# Reviewing a nanobody against a Nitrosomonas terminase small subunit

The site on this target, the terminase small subunit from Nitrosomonas, mixes greasy and charged chemistry on a largely helical surface. A tryptophan and several aliphatic side chains lie near arginines and an aspartate, so a binder has to cover nonpolar surface without stranding the neighbouring charges. The structures and binding changes described here all came from computation, and none was measured.

Target sequence: MNKHKRGHWESSNKLQLTQKQEAFALGIVWGLNLSDAYRRAGYRGGCSKTINEAASRLYKNSKVIARIEELRRPIVERTQITLERHLEILEEIRDKAVEKSKYGIAINAHIALGRALGFY

Starting nanobody: QVQLQESGGGLVQAGGSLRLSCAAAGRTSGIIFMGWFRQAPGKEREFVGTMDWIDGIAYYADSVKGRFIISRDNAKNTVYLQMNSLKPEDTAVYYCAALVYNDDTGTQELYWGQGTQVTVSS

Here is the predicted structure of the unmutated complex.
């Protein structure tokens, strides 16, 4: 229930793209050719030549280019762990390792905590 | 959070057919695309085709249009790749991939299957 959209995806609106422009960019990044991405995005179709030309123009739109570049940054294969959760796990490892006199493990976890917080 | 299980690869003669399957398990709400990529030895991974999970429309790379057919079983979260009129050039490891929107993090997540070998002999 709380998972349904709150009106728009925040990242798509940062560049002020339309929903169709966002859908087009996503199709391109996934691997669709220009015409297929254009049609999938919901733009009305004419003949193949006209659609190819229109898709090429859309591909050169500065907001679309910027969005494609943004989406081409590595999409995380692993779920993002929040910084807070990451720190909690590392603290648990450190504390348990100290309790068991596993000081090598404890030091490694402590160093990782410092790097996550920007101390090094 | 999403596991992809591929099956159906193997050895086939040119002109033959194979059907690949990929089932998604786990947190499968939010699937945007389920599709197929392939990687031949010494080449980069390339797009083969995809199912748009929202509207059920399939899209294909030009090299396979007319020969490959993508379908789905929505109830089983399974995408299929029917490969017809196979050529030696189709020899590759075929990977299933899913793009999934994670409503909790607001991000898109990419998942890969383990890959299945398809070998087309002349």
């Amino acid at each position: 229930m709380n998972k349904h959209k709150r009106g728009h995806w925040e990242s798509s609106n940062k560049l002020q793209l339309t929903q169709k422009q966002e859908a087009f960019a996503l199709g391109i990044v996934w691997g669709l050719n220009l015409s297929d991405a254009y049609r999938r995005a919901g733009y009305r179709g004419g003949c193949s030549k006209t659609i190819n030309e229109a898709a090429s123009r859309l591909y050169k739109n500065s907001k679309v280019i910027a969005r494609i570049e943004e989406l081409r940054r590595p999409i995380v294969e692993r779920t993002q762990i929040t910084l807070e959760r990451h720190l909690e796990i590392l603290e648990e490892i450190r504390d348990k390792a100290v309790e068991k006199s596993k000081y090598g493990i404890a030091i490694n976890a402590h160093i990782a905590l410092g790097r996550a917080l920007g101390f090094y | 959070q999403v596991q992809l299980q591929e099956s159906g690869g193997g050895l086939v003669q040119a002109g033959g057919s194979l059907r690949l399957s990929c089932a998604a398990a786990g947190r499968t709400s939010g699937i945007i695309f389920m599709g197929w990529f392939r990687q031949a030895p010494g080449k980069e991974r390339e797009f083969v085709g995809t199912m748009d999970w929202i509207d059920g429309i399939a899209y294909y790379a030009d090299s396979v249009k007319g020969r490959f057919i993508i379908s789905r079983d929505n109830a089983k979260n399974t995408v299929y790749l029917q490969m017809n009129s196979l050529k030696p050039e189709d020899t590759a490891v075929y990977y299933c991939a899913a793009l999934v929107y994670n409503d909790d993090t607001g991000t898109q997540e990419l998942y890969w299957g383990q890959g299945t070998q398809v070998t087309v002999s002349s």

Numbering runs sequentially along each chain and follows no antibody scheme. In the starting model, the binder's Phe33, Phe37, Thr50, Ala97, Leu99 and Leu110 surrounded the target's Trp30. The binder's Asp52 and Lys65 formed salt bridges with the target's Arg40 and Asp36, respectively. Every replacement was made in the binder, on the best design so far.

## E109D and L110P

In CDR3, Glu109 only grazed the target's Ile75 and Val76, while Leu110 packed against Trp30 and Ile75. For binding, E109D and L110P together were predicted to be beneficial, and both were carried forward.

The pose shifted, leaving Asp109 lightly touching the target's Arg78, and Pro110 brushing Trp30 and Arg78. The binder's Phe33 gained contact with Gly27 and its Gln108 with Leu26, while Leu99 lost Ile75. Proline restricts the backbone and may have settled the loop, but neither replacement was tested alone.

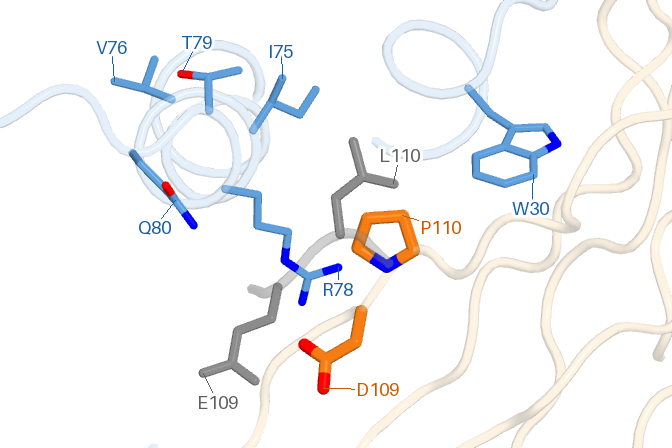
E109D and L110P near the target's Trp30, Ile75, Val76 and Arg78, with old side chains gray, new ones orange and target residues blue. Throughout, dashed lines are the polar contacts of just the one model drawn; only those that persist from model to model count as bonds in the text.

## A97I

Ala97, at the base of CDR3, rested its methyl group against the target's Trp30. The modelled effect of A97I was a far looser hold, and it was dropped.

No reliable pose emerged. Isoleucine suits an indole chemically, but its branched side chain probably needed more room than this position offered.

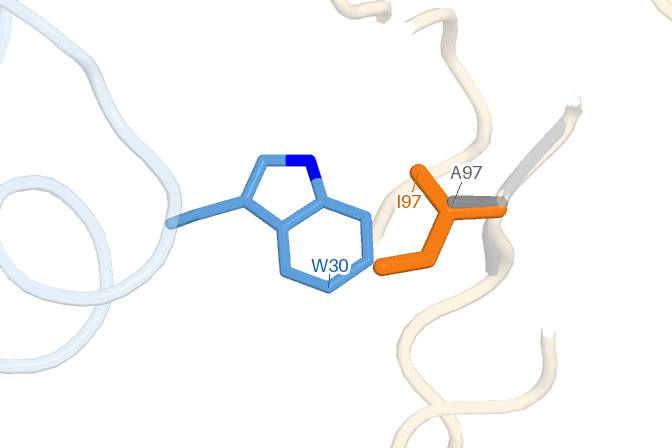
A97I overlaid on the earlier pose, beside the target's Trp30.

## A97V and Y101R

A97V altered the same contact with Trp30, and Y101R replaced a CDR3 tyrosine that had no consistent contact with the target. After these replacements, predicted affinity was lower, so neither was kept.

Val97 still packed against Trp30, and Arg101 found no steady partner. Milder crowding than with isoleucine would fit, although the contacts did not show it and the arginine may have contributed.

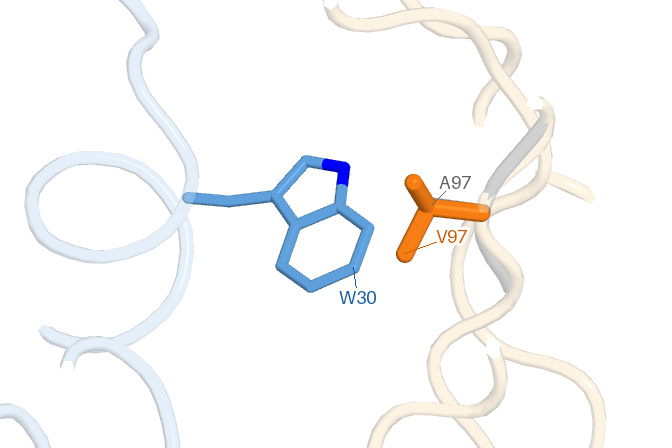
A97V beside the target's Trp30, with the old binder overlaid on the new pose.

## T107I

Thr107, in CDR3, made no lasting contact with the target. With T107I, engagement was expected to be enhanced, and this became the best design so far.

Ile107 packed against the target's Leu26 and Leu71, and its backbone hydrogen-bonded to Arg78. As the pose shifted, the binder's Asp109 gained packing against Pro74 and a hydrogen bond to the Ile75 backbone. Pro110 settled onto Trp30, while Gln108 left Leu26. Exchanging a hydroxyl for hydrocarbon probably let the loop anchor on the two leucines, bringing its neighbours into place.

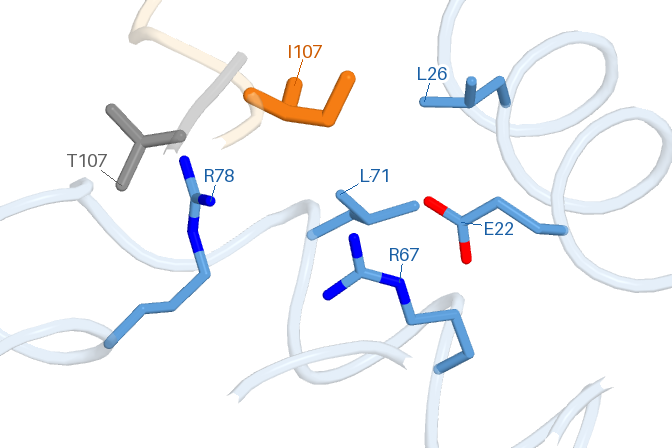
T107I near the target's Leu26, Leu71 and Arg78, with the old binder overlaid on the new pose.

## F33H and Y59F

Phe33, in CDR1, lay against the target's Gly27, Trp30 and Arg40, and Tyr59, in CDR2, covered Leu32, Asp36 and Arg40. Relative to the best design so far, F33H with Y59F sharply lowered the computed affinity, and the pair was discarded.

The complex could not be modelled with confidence. Histidine put a smaller, polar ring beside the tryptophan, while phenylalanine removed a hydroxyl near charged residues. Either could have been responsible.

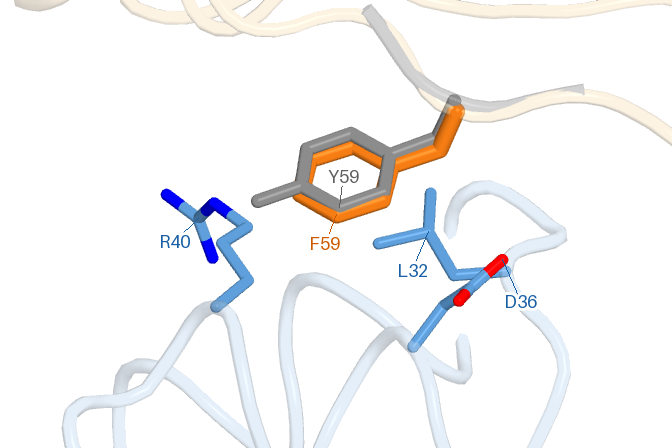
Y59F overlaid on the earlier pose, near the target's Leu32, Asp36 and Arg40.

## N102A and D109F

Asn102, in CDR3, had no steady partner on the target. Asp109 packed against the target's Pro74 and Ile75, hydrogen-bonded to the Ile75 backbone and formed a salt bridge with Arg78. N102A and D109F were predicted to be highly detrimental to binding and were not retained.

No dependable pose was found. Phenylalanine can supply neither of the aspartate's polar interactions, making it the likelier cause, though Asn102 may have helped shape the loop.

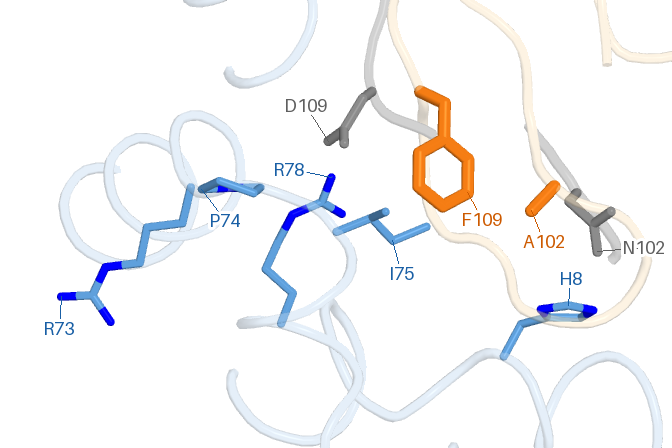
D109F and N102A overlaid on the earlier pose, with the target's His8, Pro74, Ile75 and Arg78.

## L99V and T105K

Within CDR3, Leu99 packed against the target's Trp30, and Thr105 just brushed Ile75. The predicted grip with L99V and T105K was much looser, and both were set aside.

Val99 touched Leu26 as well as Trp30, Lys105 still only brushed Ile75, and the binder's Phe33 also reached Leu26. These contacts did not explain the loss, and they showed that touching more residues need not mean a better design.

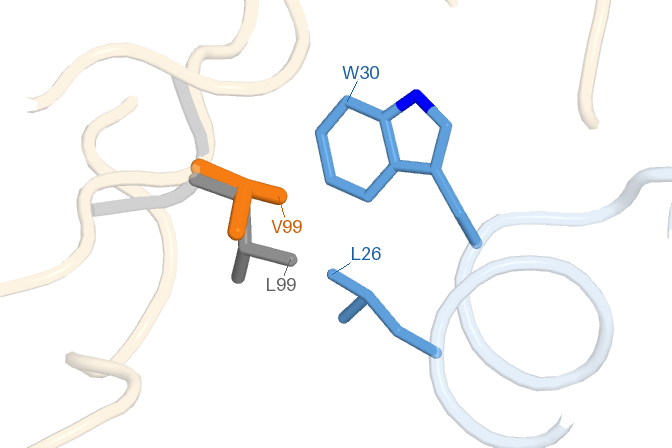
L99V beside the target's Leu26 and Trp30.

## Y101F

Tyr101 by then made a glancing contact with the target's His8. After Y101F, computed affinity was about the same, and the tyrosine stayed.

Phe101 had no consistent contact with the target. The hydroxyl apparently contributed little at this edge of the interface.

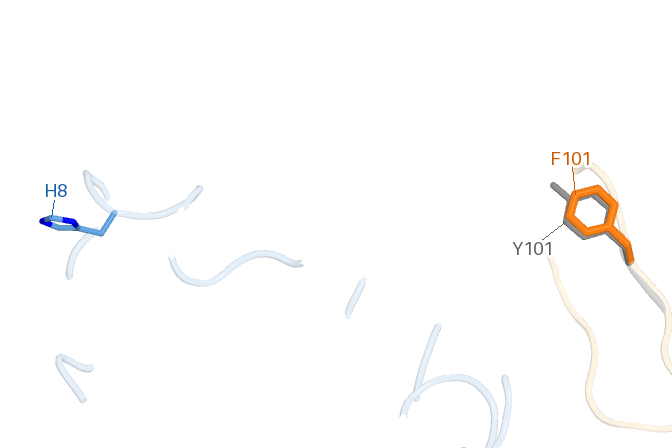
Y101F with the target's His8.

## Y59T

The ring of Tyr59 spanned the target's Leu32, Asp36 and Arg40. Once the binder took on Y59T, its engagement was expected to be severely impaired, and the design was abandoned.

Its placement on the target was uncertain. Threonine has a hydroxyl, but probably lacked the reach and flat surface to cover a leucine and the side of an arginine together.

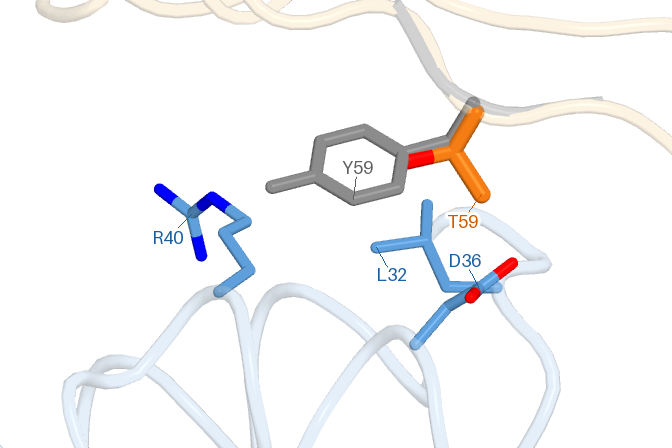
Y59T overlaid on the earlier pose, near the target's Leu32, Asp36 and Arg40.

## T50M

Thr50, in CDR2, both packed against the target's Trp30 and hydrogen-bonded to it. Compared with the best design so far, T50M greatly lowered predicted affinity, so threonine remained.

Met50 packed against Trp30 and reached Leu32, but the hydrogen bond was gone. The added nonpolar contact seemingly could not make up for that bond, and the longer side chain may also have crowded the site.

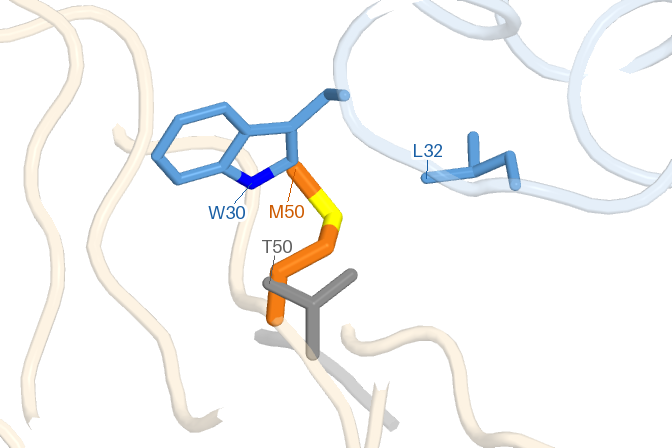
T50M beside the target's Trp30 and Leu32.

## A97L

A97L placed a leucine where the methyl group of Ala97 met the target's Trp30. In the model it was strongly detrimental to binding, and it was not kept.

No credible pose resulted. Leucine branches farther from the backbone than isoleucine, yet fared similarly, which suggested that size was the obstacle wherever the branch lay.

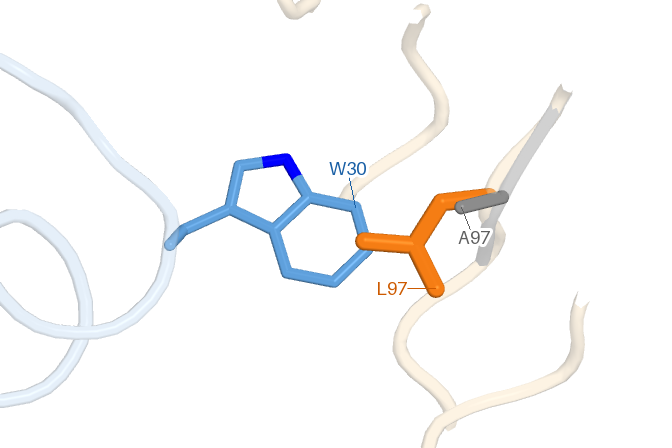
A97L overlaid on the earlier pose, beside the target's Trp30.

## T50F

T50F substituted an aromatic ring for the threonine that packed against and hydrogen-bonded to the target's Trp30. The computed hold became far looser, and the replacement was dropped.

The binder had no well-defined pose. Like methionine, phenylalanine added bulk and removed the hydroxyl, and either change could have outweighed any benefit from a ring beside the indole.

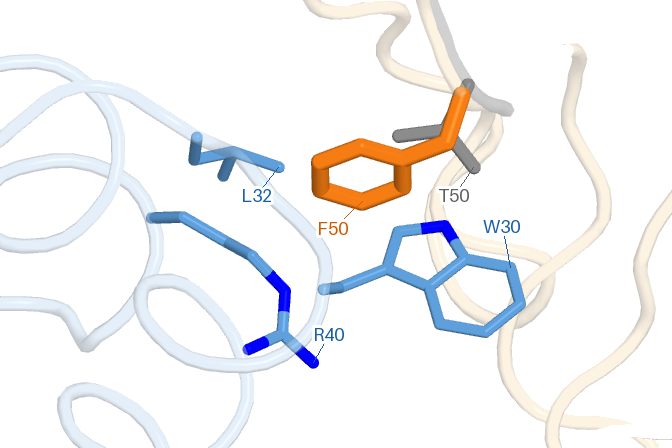
T50F overlaid on the earlier pose, near the target's Trp30, Leu32 and Arg40.

## F33Y and D109E

Phe33 packed against the target's Gly27, Trp30 and Arg40, while Asp109 lay against Pro74 and bonded to Arg78 and the Ile75 backbone. After F33Y and D109E, predicted affinity was much lower, and neither went forward.

The modelling gave no trustworthy pose, although both replacements were conservative. An added hydroxyl may not have fitted against the helix at Gly27, or an extra methylene may have displaced the carboxylate. The two effects could not be separated.

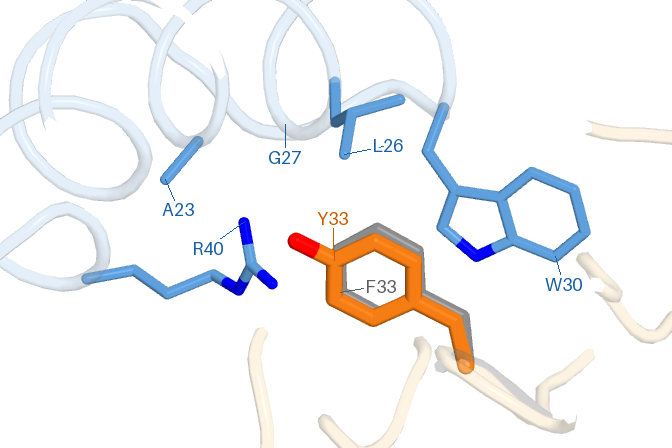
F33Y overlaid on the earlier pose, near the target's Leu26, Gly27, Trp30 and Arg40.

## A98V and D103S

In CDR3, Ala98 grazed the target's Trp30, and Asp103 grazed His4. With A98V and D103S, engagement was expected to be roughly preserved, and the best design so far stood.

The pose shifted and the binder's Phe33 picked up Leu26. Val98 still only skimmed Trp30, and Ser103 had no steady contact. Both positions were probably too peripheral for these changes to matter much.

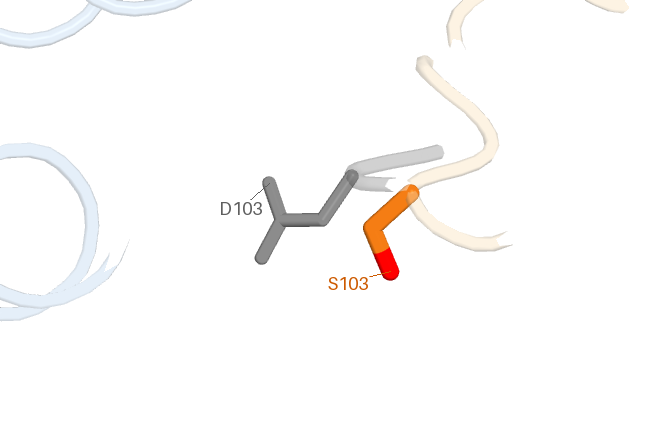
D103S, with the old binder overlaid on the new pose and no target residue near enough to draw.

## Y59H

Y59H put an imidazole in place of the tyrosine ring lying across the target's Leu32, Asp36 and Arg40. Against the best design so far, modelled affinity was markedly lowered, and tyrosine was retained.

No convincing complex formed in the model. Aromatic character alone appeared insufficient, perhaps because histidine is shorter and covers a leucine less well.

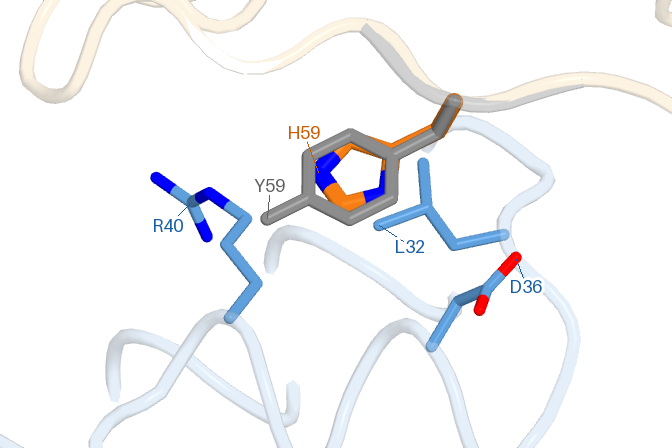
Y59H overlaid on the earlier pose, near the target's Leu32, Asp36 and Arg40.

## Y59M

Y59M offered a flexible, nonpolar chain to the same target residues, Leu32, Asp36 and Arg40. Its predicted effect on binding was very detrimental, and it was discarded.

The pose was again unresolved. Taken with threonine and histidine, this suggested that the patch needed tyrosine's combination of length, broad ring and polar tip.

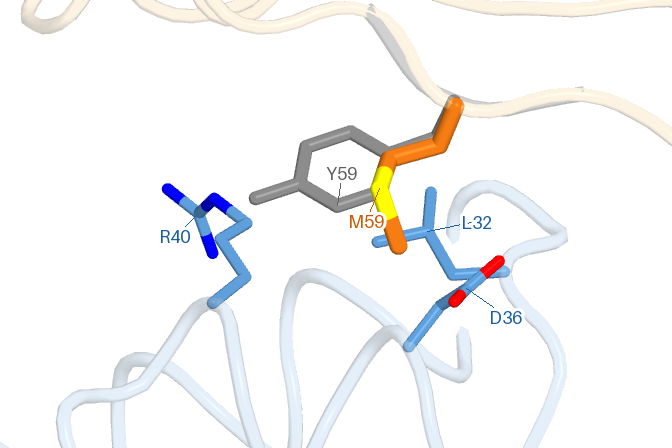
Y59M overlaid on the earlier pose, near the target's Leu32, Asp36 and Arg40.

## T50V and I107V

Thr50 packed against and hydrogen-bonded to the target's Trp30. Ile107 packed against Leu26 and Leu71, with its backbone bonded to Arg78. The expected hold with T50V and I107V was far looser, and neither was adopted.

Both valines kept their packing partners, but both hydrogen bonds disappeared. Valine is nearly threonine's shape, so the result fitted a need for the hydroxyl at position 50. The shorter side chain at 107 could also have contributed by letting the loop slip.

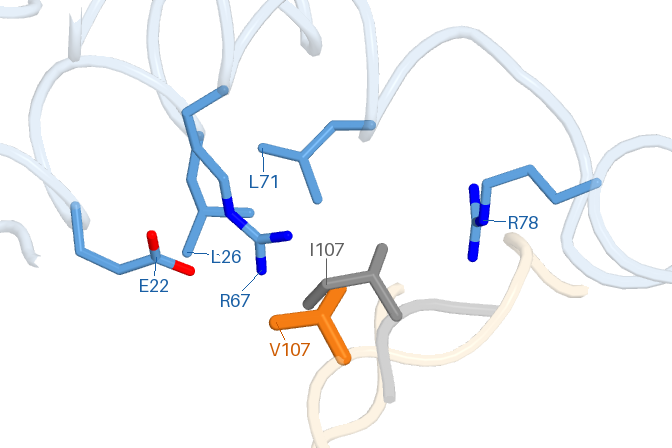
I107V near the target's Leu26, Leu71 and Arg78.

## The resulting nanobody

The best design overall carried T107I, E109D and L110P. It was predicted to bind far better than the starting nanobody, and its interface was modelled with confidence.

Final sequence: QVQLQESGGGLVQAGGSLRLSCAAAGRTSGIIFMGWFRQAPGKEREFVGTMDWIDGIAYYADSVKGRFIISRDNAKNTVYLQMNSLKPEDTAVYYCAALVYNDDTGIQDPYWGQGTQVTVSS

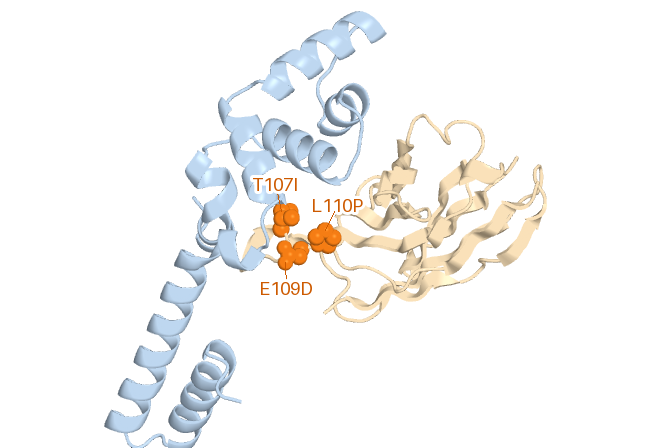
The final complex, with the target pale blue, the binder pale orange and side chains that differ from the start as orange spheres.

## What this target wants from a binder

The predictions favored a close-fitting enclosure around the target's Trp30, built from the binder's Phe33, Phe37, Phe47, Thr50, Ala97, Leu99 and Pro110. Position 97 did best as alanine, and position 50 as a small side chain able to hydrogen-bond. Phe33 and Leu99 were changed only in paired replacements, and Phe37 and Phe47 never, so their individual requirements remained less certain.

On one flank, the models favored the binder's Tyr59 across the target's Leu32, Asp36 and Arg40, alongside the untested salt bridge from Asp52 to Arg40. On the other, they favored a hydrophobic isoleucine at binder position 107 against the target's Leu26 and Leu71. A short acid at 109, next to Pro110, served the target's Arg78 and the Ile75 backbone.

The predictions argued against adding bulk at binder positions 50 and 97, replacing Tyr59, or trading hydrogen bonds for nonpolar contact. Modest changes at 98, 101 and 103 appeared tolerated, but brought no predicted gain.